The target is Large polyvalent protein associated domain-containing protein, from Capnocytophaga.

Target sequence: MYTYIPTTERAKNIRQELKQLGYNNKKVSVRCDRGSINVILKFIPNTEQVKEVKKVAEKFEKIHYDEATGEILSGGNTFVFVEYPRNEEELKRQSRYIY

Starting minibinder: SRIRRLLLQVAEAIRRIMPDNPRISLLRRLAGEVDRVESDRLMREVRKLEDFAEKLEALAGSPEMKARIQYLKRRIAELRAAVEERRAANQ

Here is the predicted structure of the unmutated complex.
């Protein structure tokens, strides 16, 4: 089944599903950036939290790839990234430019 | 400046992998305003580029594509070093 979903709608869906798992807007920022969606955790997560957030977010990724040539095809790609601070220094730096 | 040159080199490296990727124009614009951009913001952009290159590396299916991605990663590493140097100088 072919379903076209704009990047902004994909981001809304990610945000809604993360909220249902307890990741509200104080804990997570979901931003669209020209064909990409950045899911940004505002806290230092444990391994299970990263896995959980990635599982939700990556459902909305779409990458067109030609297995025969090993090339990424142009058009229609939506990359999804999960970013998070790994230590207190990274968390401090994040607050300088997110807020 | 070195950061400006590296931003443009990263944009060109991306173009050789995905010529329609919107990061190309973003990086070119960022290079044009690099002296006005805070080093912490530049570092966040470097982190985004590193994540992008890692995702491309996981998808690469040919030796030539892998080589293009390794070139991209080298340019990103040089960019990180330059931005870190600028951030340290501003402290």
């Amino acid at each position: 089944m072919y379903t076209y979903i704009p990047t902004t709608e994909r981001a809304k869906n990610i945000r809604q599903e993360l909220k249902q798992l307890g990741y509200n807007n104080k804990k997570v920022s979901v931003r669209c950036d020209r064909g990409s969606i950045n899911v940004i955790l505002k806290f230092i997560p444990n391994t299970e939290q990263v896995k959980e957030v990635k599982k939700v977010a990556e459902k909305f990724e779409k990458i067109h790839y030609d297995e025969a040539t090993g090339e990424i095809l142009s058009g229609g790609n939506t990359f999804v990234f999960v970013e998070y601070p790994r230590n207190e220094e990274e968390l401090k730096r994040q607050s300088r430019y997110i807020y | 400046s070195r950061i400006r040159r590296l931003l443009l080199q990263v944009a060109e490296a991306i173009r050789r992998i995905m010529p329609d990727n919107p990061r190309i124009s973003l990086l070119r614009r960022l290079a044009g305003e690099v002296d006005r951009v805070e080093s912490d913001r530049l570092m966040r952009e470097v982190r985004k580029l590193e994540d992008f290159a890692e995702k491309l590396e996981a998808l690469a299916g040919s030796p030539e594509m892998k080589a293009r991605i390794q070139y991209l990663k080298r340019r990103i590493a040089e960019l990180r070093a330059a931005v870190e140097e600028r951030r340290a100088a501003n402290q």

All structures and outcomes here are computed predictions, untested by experiment.

## Step 1: D51E

The starting binder cannot be placed reliably on the target, so Asp51, in its third helix, has no known partner. Does D51E improve binding, or is it a liability? It is a predicted liability. Glutamate keeps the charge and adds length, but the placement stays uncertain and offers no explanation.

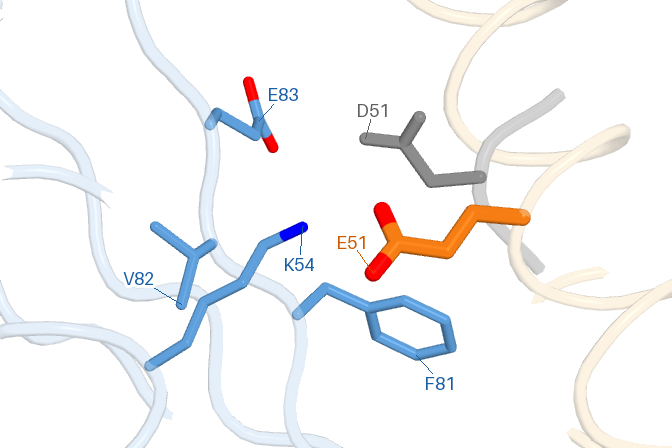
D51E near target Lys54, Phe81, Val82 and Glu83, with the old side chain gray, the new one orange and target residues blue. Throughout, dashed lines are the polar contacts of just the one model drawn; some don't hold up in repeat predictions, and the text doesn't count them.

## Step 2: L56I

Binder Leu56, also in helix 3, likewise has no dependable contacts. Does L56I reduce affinity? Yes, it is predicted to. Isoleucine branches near the backbone and may suit the helix less well, though no reliable complex emerges to support this.

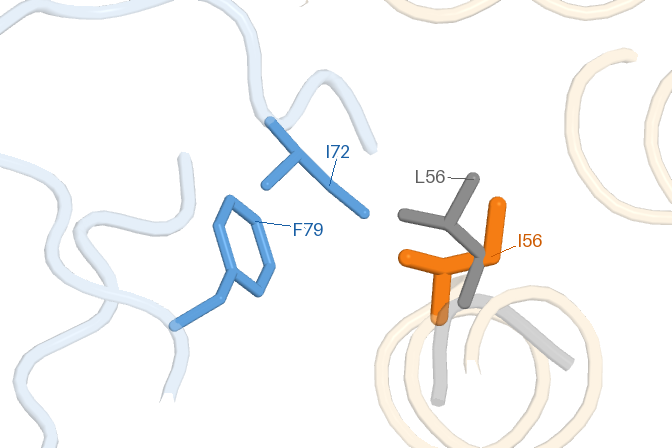
L56I beside target Ile72 and Phe79.

## Step 3: L56A

Would L56A, which trims the same leucine to a methyl group, make the binder better? Probably not; the prediction looks worse. Docking remains uncertain. Since alanine favors helices, the two changes together suggest that leucine's size and shape matter.

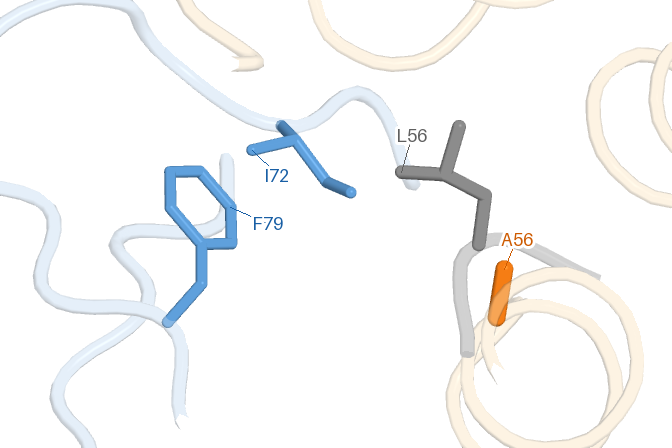
L56A beside target Ile72 and Phe79.

## Step 4: R29K

Binder Arg29, in helix 2, has no established partner. How would you describe the impact of R29K on binding? Negligible, by prediction, so the starting design remains the baseline. Lysine keeps the positive charge and forms no lasting target contact, which may explain this.

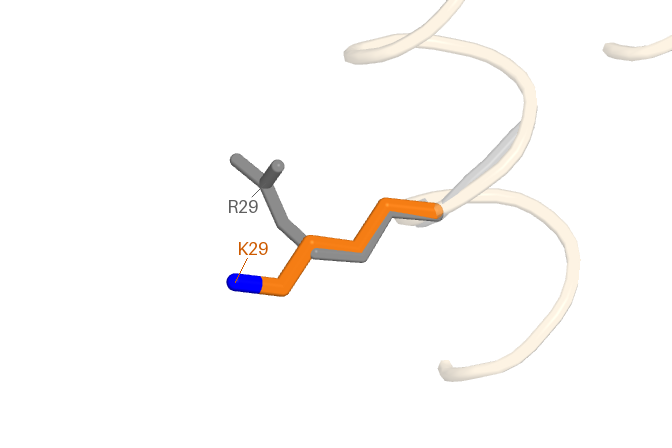
R29K, with the old binder laid onto the new pose and no target residue close enough to draw.

## Step 5: R28E/A60V

Binder Arg28 lies in helix 2 and Ala60 in the loop after helix 3, neither with assignable contacts. Is the R28E/A60V variant a stronger binder than the baseline? Yes, it is predicted to be stronger, and both changes carry forward.

Val60 rests against target Tyr65, while Glu28 has no regular partner on the target. A larger nonpolar group against the aromatic ring plausibly helps, but the charge reversal could contribute too.

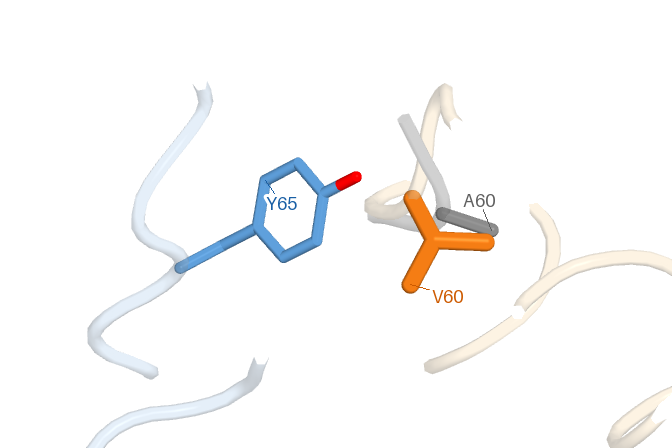
A60V beside target Tyr65, with the old binder laid onto the new pose.

## Step 6: P22F

Binder Pro22, early in helix 2, lies against target Arg34. Does P22F improve binding, or is it a liability? It greatly improves predicted binding and joins the baseline.

Phe22 touches target Ser36 as well as Arg34, and binder Arg44 gains a salt bridge to target Glu83. The benefit may come from added packing or from freeing the backbone of proline's constraints.

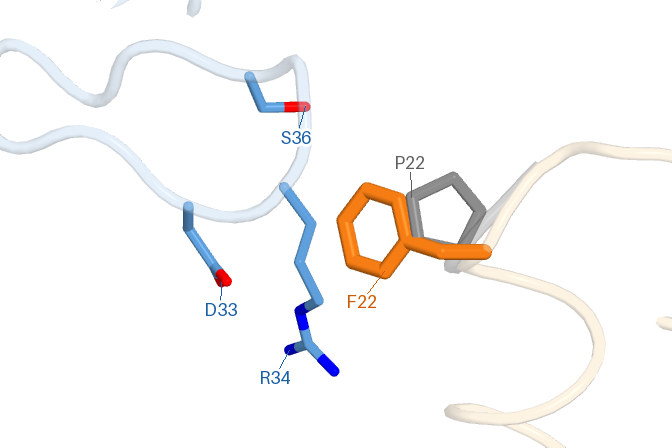
P22F near target Asp33, Arg34 and Ser36.

## Step 7: K73R

Binder Lys73, in helix 4, has no persistent target contact. Does K73R reduce affinity? Yes, predicted affinity falls. Arginine finds no partner on the target either, so the contacts do not explain the loss.

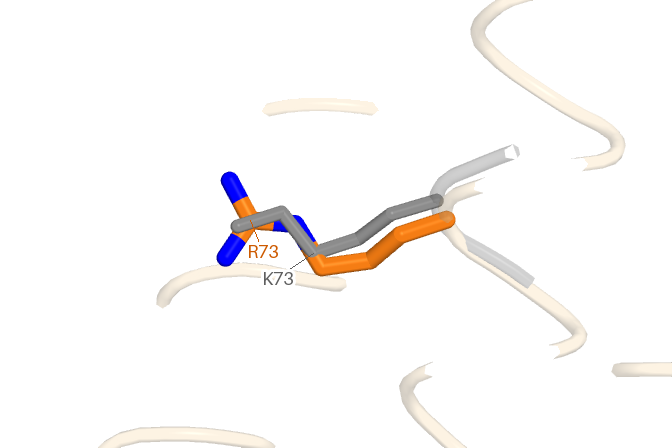
K73R, with no target residue close enough to draw.

## Step 8: E38D/V60A

In the binder's loops, Glu38 forms a salt bridge with target Arg96, and Val60 touches target Tyr65 and Ile72. Would E38D/V60A make the binder better? Probably not; the prediction looks far worse.

Asp38 hydrogen-bonds to target Tyr97 instead, and Ala60 only grazes Tyr65. Binder Leu59 trades its packing on Tyr65 for a backbone hydrogen bond, while binder Ser62 loses its own backbone bond to that tyrosine. The salt bridge from binder Lys48 to target Glu83 also goes. Either shortened side chain could be responsible.

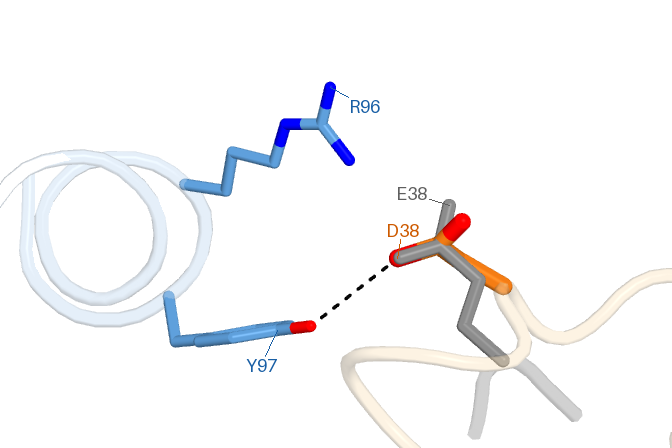
E38D near target Arg96 and Tyr97.

## Step 9: D20Q/K55S

Binder loop residue Asp20 touches target Ser74. Lys55, in the binder's third helix, forms salt bridges with target Glu58 and Glu61, lies against Glu61 and Phe81, and hydrogen-bonds to the Val80 backbone. How would you describe the impact of D20Q/K55S? Strongly negative, according to the prediction.

The binder no longer docks convincingly. Serine lacks the reach and charge to engage the two glutamates, a plausible cause, although D20Q may share the blame.

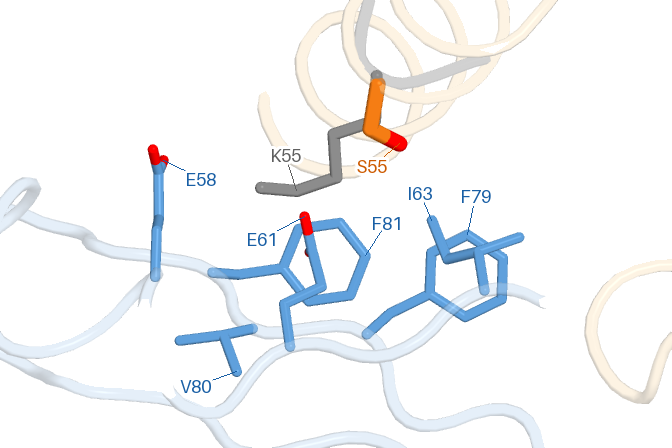
K55S laid onto the earlier design's pose, near target Glu58, Glu61, Ile63, Phe79, Val80 and Phe81.

## Step 10: E38D/K48R

Binder Glu38 pairs with target Arg96, while binder Lys48, in helix 3, packs and forms a salt bridge with target Glu83. Is the E38D/K48R variant stronger than the baseline? No, it is predicted to be equivalent and is not kept.

Arg48 preserves both interactions, as suits another long, positive side chain, but Asp38 has no stable partner. The links from binder Arg44 to target Glu83 and from binder Ser62 to target Tyr65 disappear. The contacts do not show why these losses are tolerated.

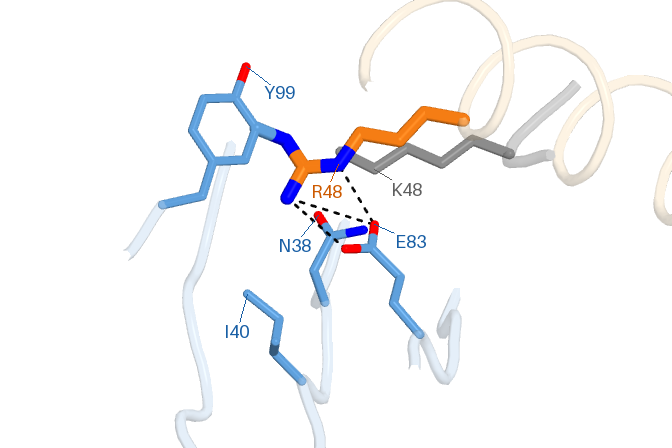
K48R near target Asn38, Ile40, Glu83 and Tyr99.

## Step 11: E38D

Binder Glu38 still pairs with target Arg96 in the baseline. Does E38D alone improve binding, or is it a liability? It is a large predicted liability.

Asp38 switches to a hydrogen bond with target Tyr97. Binder Leu59 gains contact with target Ile72, but binder Lys48 loses its bridge to target Glu83, as in step 8. The shorter acid's cost seems to depend on context: Arg48 may have offset it in step 10 by holding that bridge.

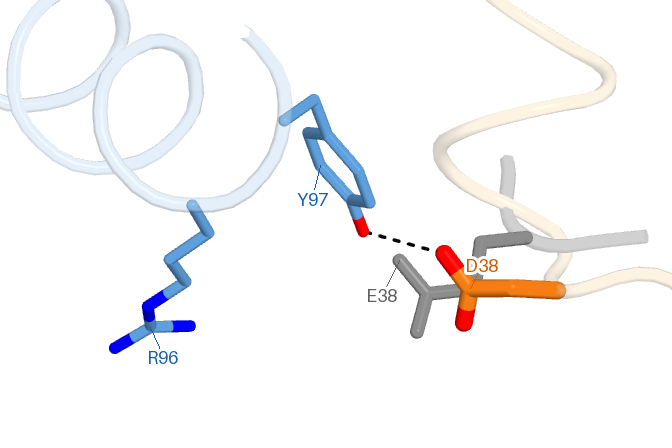
E38D beside target Arg96 and Tyr97.

## Step 12: F52M

Binder Phe52, in helix 3, sits against target Phe79 and Phe81. Does F52M reduce affinity? No, it raises predicted affinity sharply and enters the baseline.

Met52 touches both rings. Binder Lys48 now reaches target Phe81 and hydrogen-bonds to target Asn38, and binder Asp20 bonds to the backbone of target Gly75, although binder Lys55 leaves Phe81. Flexible methionine may fit this aromatic patch better than a rigid ring, letting its neighbors settle.

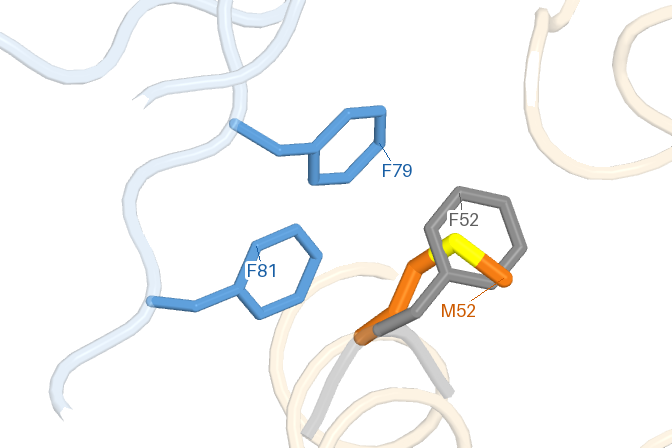
F52M against target Phe79 and Phe81.

## Step 13: R44H/L59F

In the binder's third helix, Arg44 pairs with target Glu83 and touches Tyr97, while Leu59 lies against target Ile63 and Tyr65. Would R44H/L59F make the binder better? Probably not; the modelled result is far worse.

His44 retains only Tyr97, and Phe59 only Ile63. Binder Asp40 also stops packing against target Arg93, while binder Asp51 moves clear of the like-charged target Glu58. Short, mostly neutral histidine and bulky phenylalanine could each be a poor fit, but their effects cannot be separated.

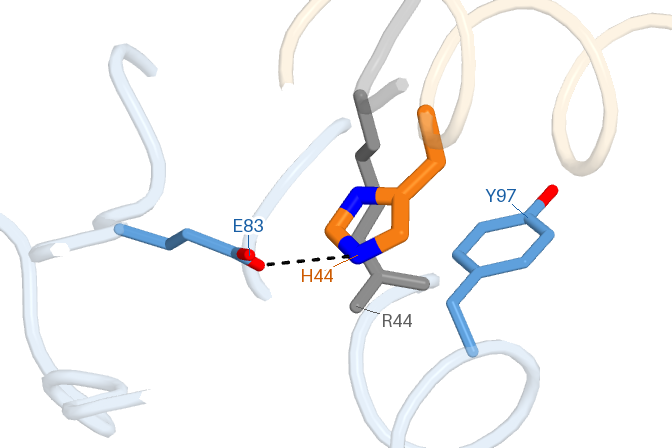
R44H near target Glu83 and Tyr97.

## Step 14: F22V

Binder Phe22 now touches target Asp33 and Arg34. How would you describe the impact of F22V? The predicted effect is negligible, and Phe22 stays.

Valine keeps the Arg34 contact, and binder Lys55 gains packing with target Glu58. The ring appears dispensable, so the gain in step 6 may owe more to removing proline.

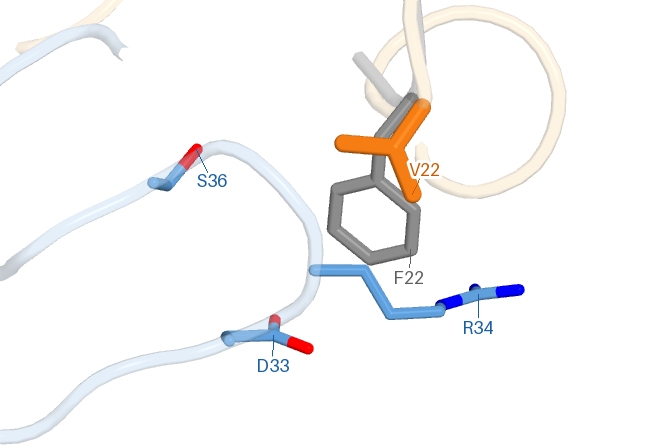
F22V near target Asp33, Arg34 and Ser36.

## Step 15: L59K

Binder Leu59 meets target Ile63 and Tyr65. Is the L59K variant stronger than the baseline? No, it is predicted to be equivalent, so leucine remains.

Lysine keeps both contacts, probably through the nonpolar stem of its side chain. Binder Val60 picks up target Ile72, while binder Phe22 loses target Asp33.

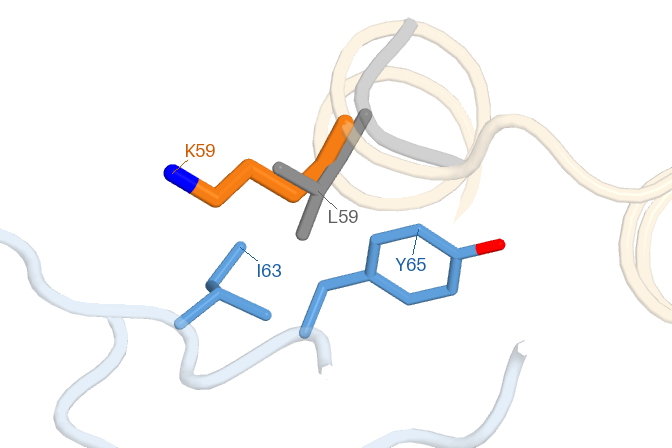
L59K beside target Ile63 and Tyr65.

## Step 16: L59D

Does L59D, replacing the same leucine against target Ile63 and Tyr65, improve binding, or is it a liability? It is a severe predicted liability. The binder loses any reliable placement. Lacking lysine's long stem, aspartate probably puts its charge directly against the nonpolar patch.

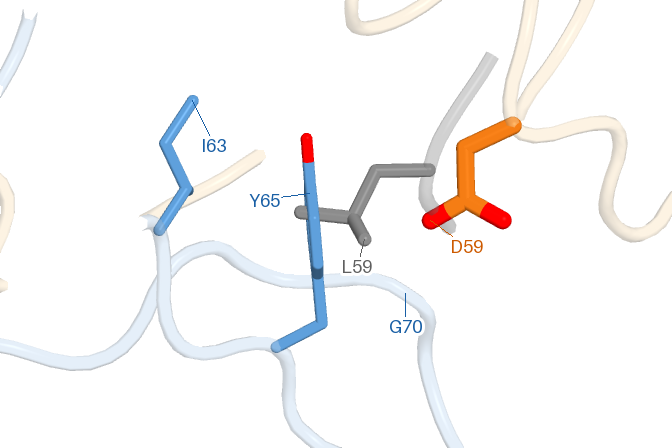
L59D near target Ile63, Tyr65 and Gly70.

## Step 17: R23N

Binder Arg23, in helix 2, leans on target Phe81. Does R23N reduce affinity? Yes, predicted affinity drops steeply. Asparagine makes no lasting target contact, probably because it is too short to reach the ring.

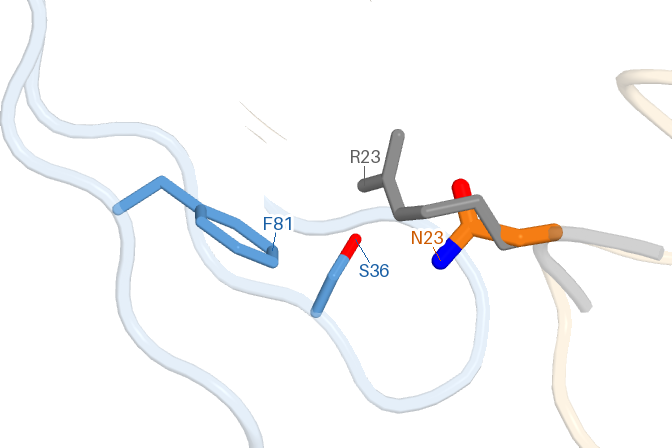
R23N near target Ser36 and Phe81.

## Step 18: R36G/E38D

Binder Arg36, in helix 2, has no regular target partner, while binder Glu38 now bridges target Arg93 and Arg96. Would R36G/E38D make the binder better? Probably not; the prediction looks unchanged, and the baseline stands.

Gly36 also lacks a partner, Asp38 keeps only Arg93, and binder Ser62 gains a hydrogen bond to the backbone of target Gly70. Glycine may let the loop accommodate the shorter acid, but the baseline has also acquired Met52 since step 11.

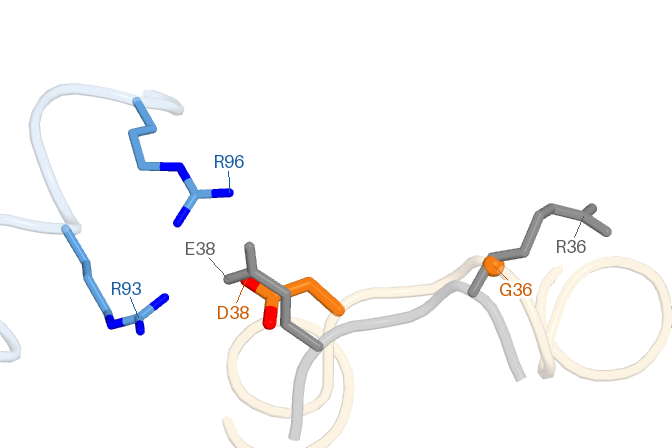
R36G/E38D with target Arg93 and Arg96.

## What the target wants

The best design carries P22F/R28E/F52M/A60V and is predicted to bind far better than the start, with a confidently modelled interface.

Final sequence: SRIRRLLLQVAEAIRRIMPDNFRISLLERLAGEVDRVESDRLMREVRKLEDMAEKLEALVGSPEMKARIQYLKRRIAELRAAVEERRAANQ

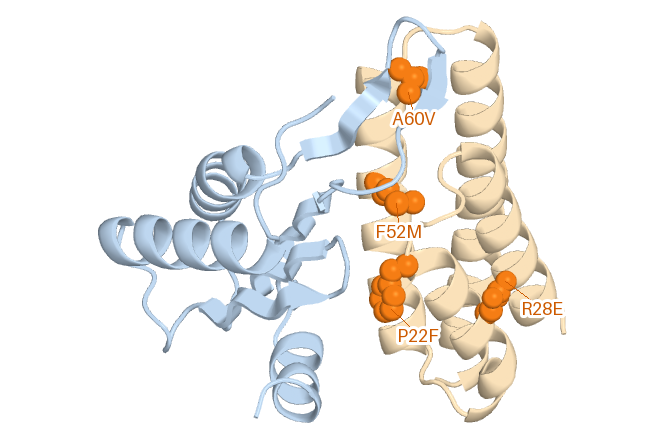
The final complex, with the target pale blue, the binder pale orange and side chains that differ from the start as orange spheres.

The predictions favor nonpolar packing over target Phe79 and Phe81, with flexible methionine at binder position 52, leucine at 56 and a long arginine at 23. Near target Ile63 and Tyr65, they favor an aliphatic stretch at binder position 59, from leucine or lysine, and probably valine at 60, which was only changed alongside other residues. Phenylalanine or valine serves at binder position 22.

Around this core, the modelled interface pairs long, charged side chains: binder Lys55 with target Glu58 and Glu61, binder Arg44 and Lys48 with target Glu83, and binder Glu38 with target Arg93 and Arg96. Of these binder residues, only Glu38 was changed alone.

In the binder, the predictions argue most strongly against proline at 22, asparagine at 23, phenylalanine at 52, aspartate at 59 and an uncompensated aspartate at 38. They also disfavor isoleucine or alanine at 56 and, for reasons the contacts do not reveal, the conservative changes D51E and K73R.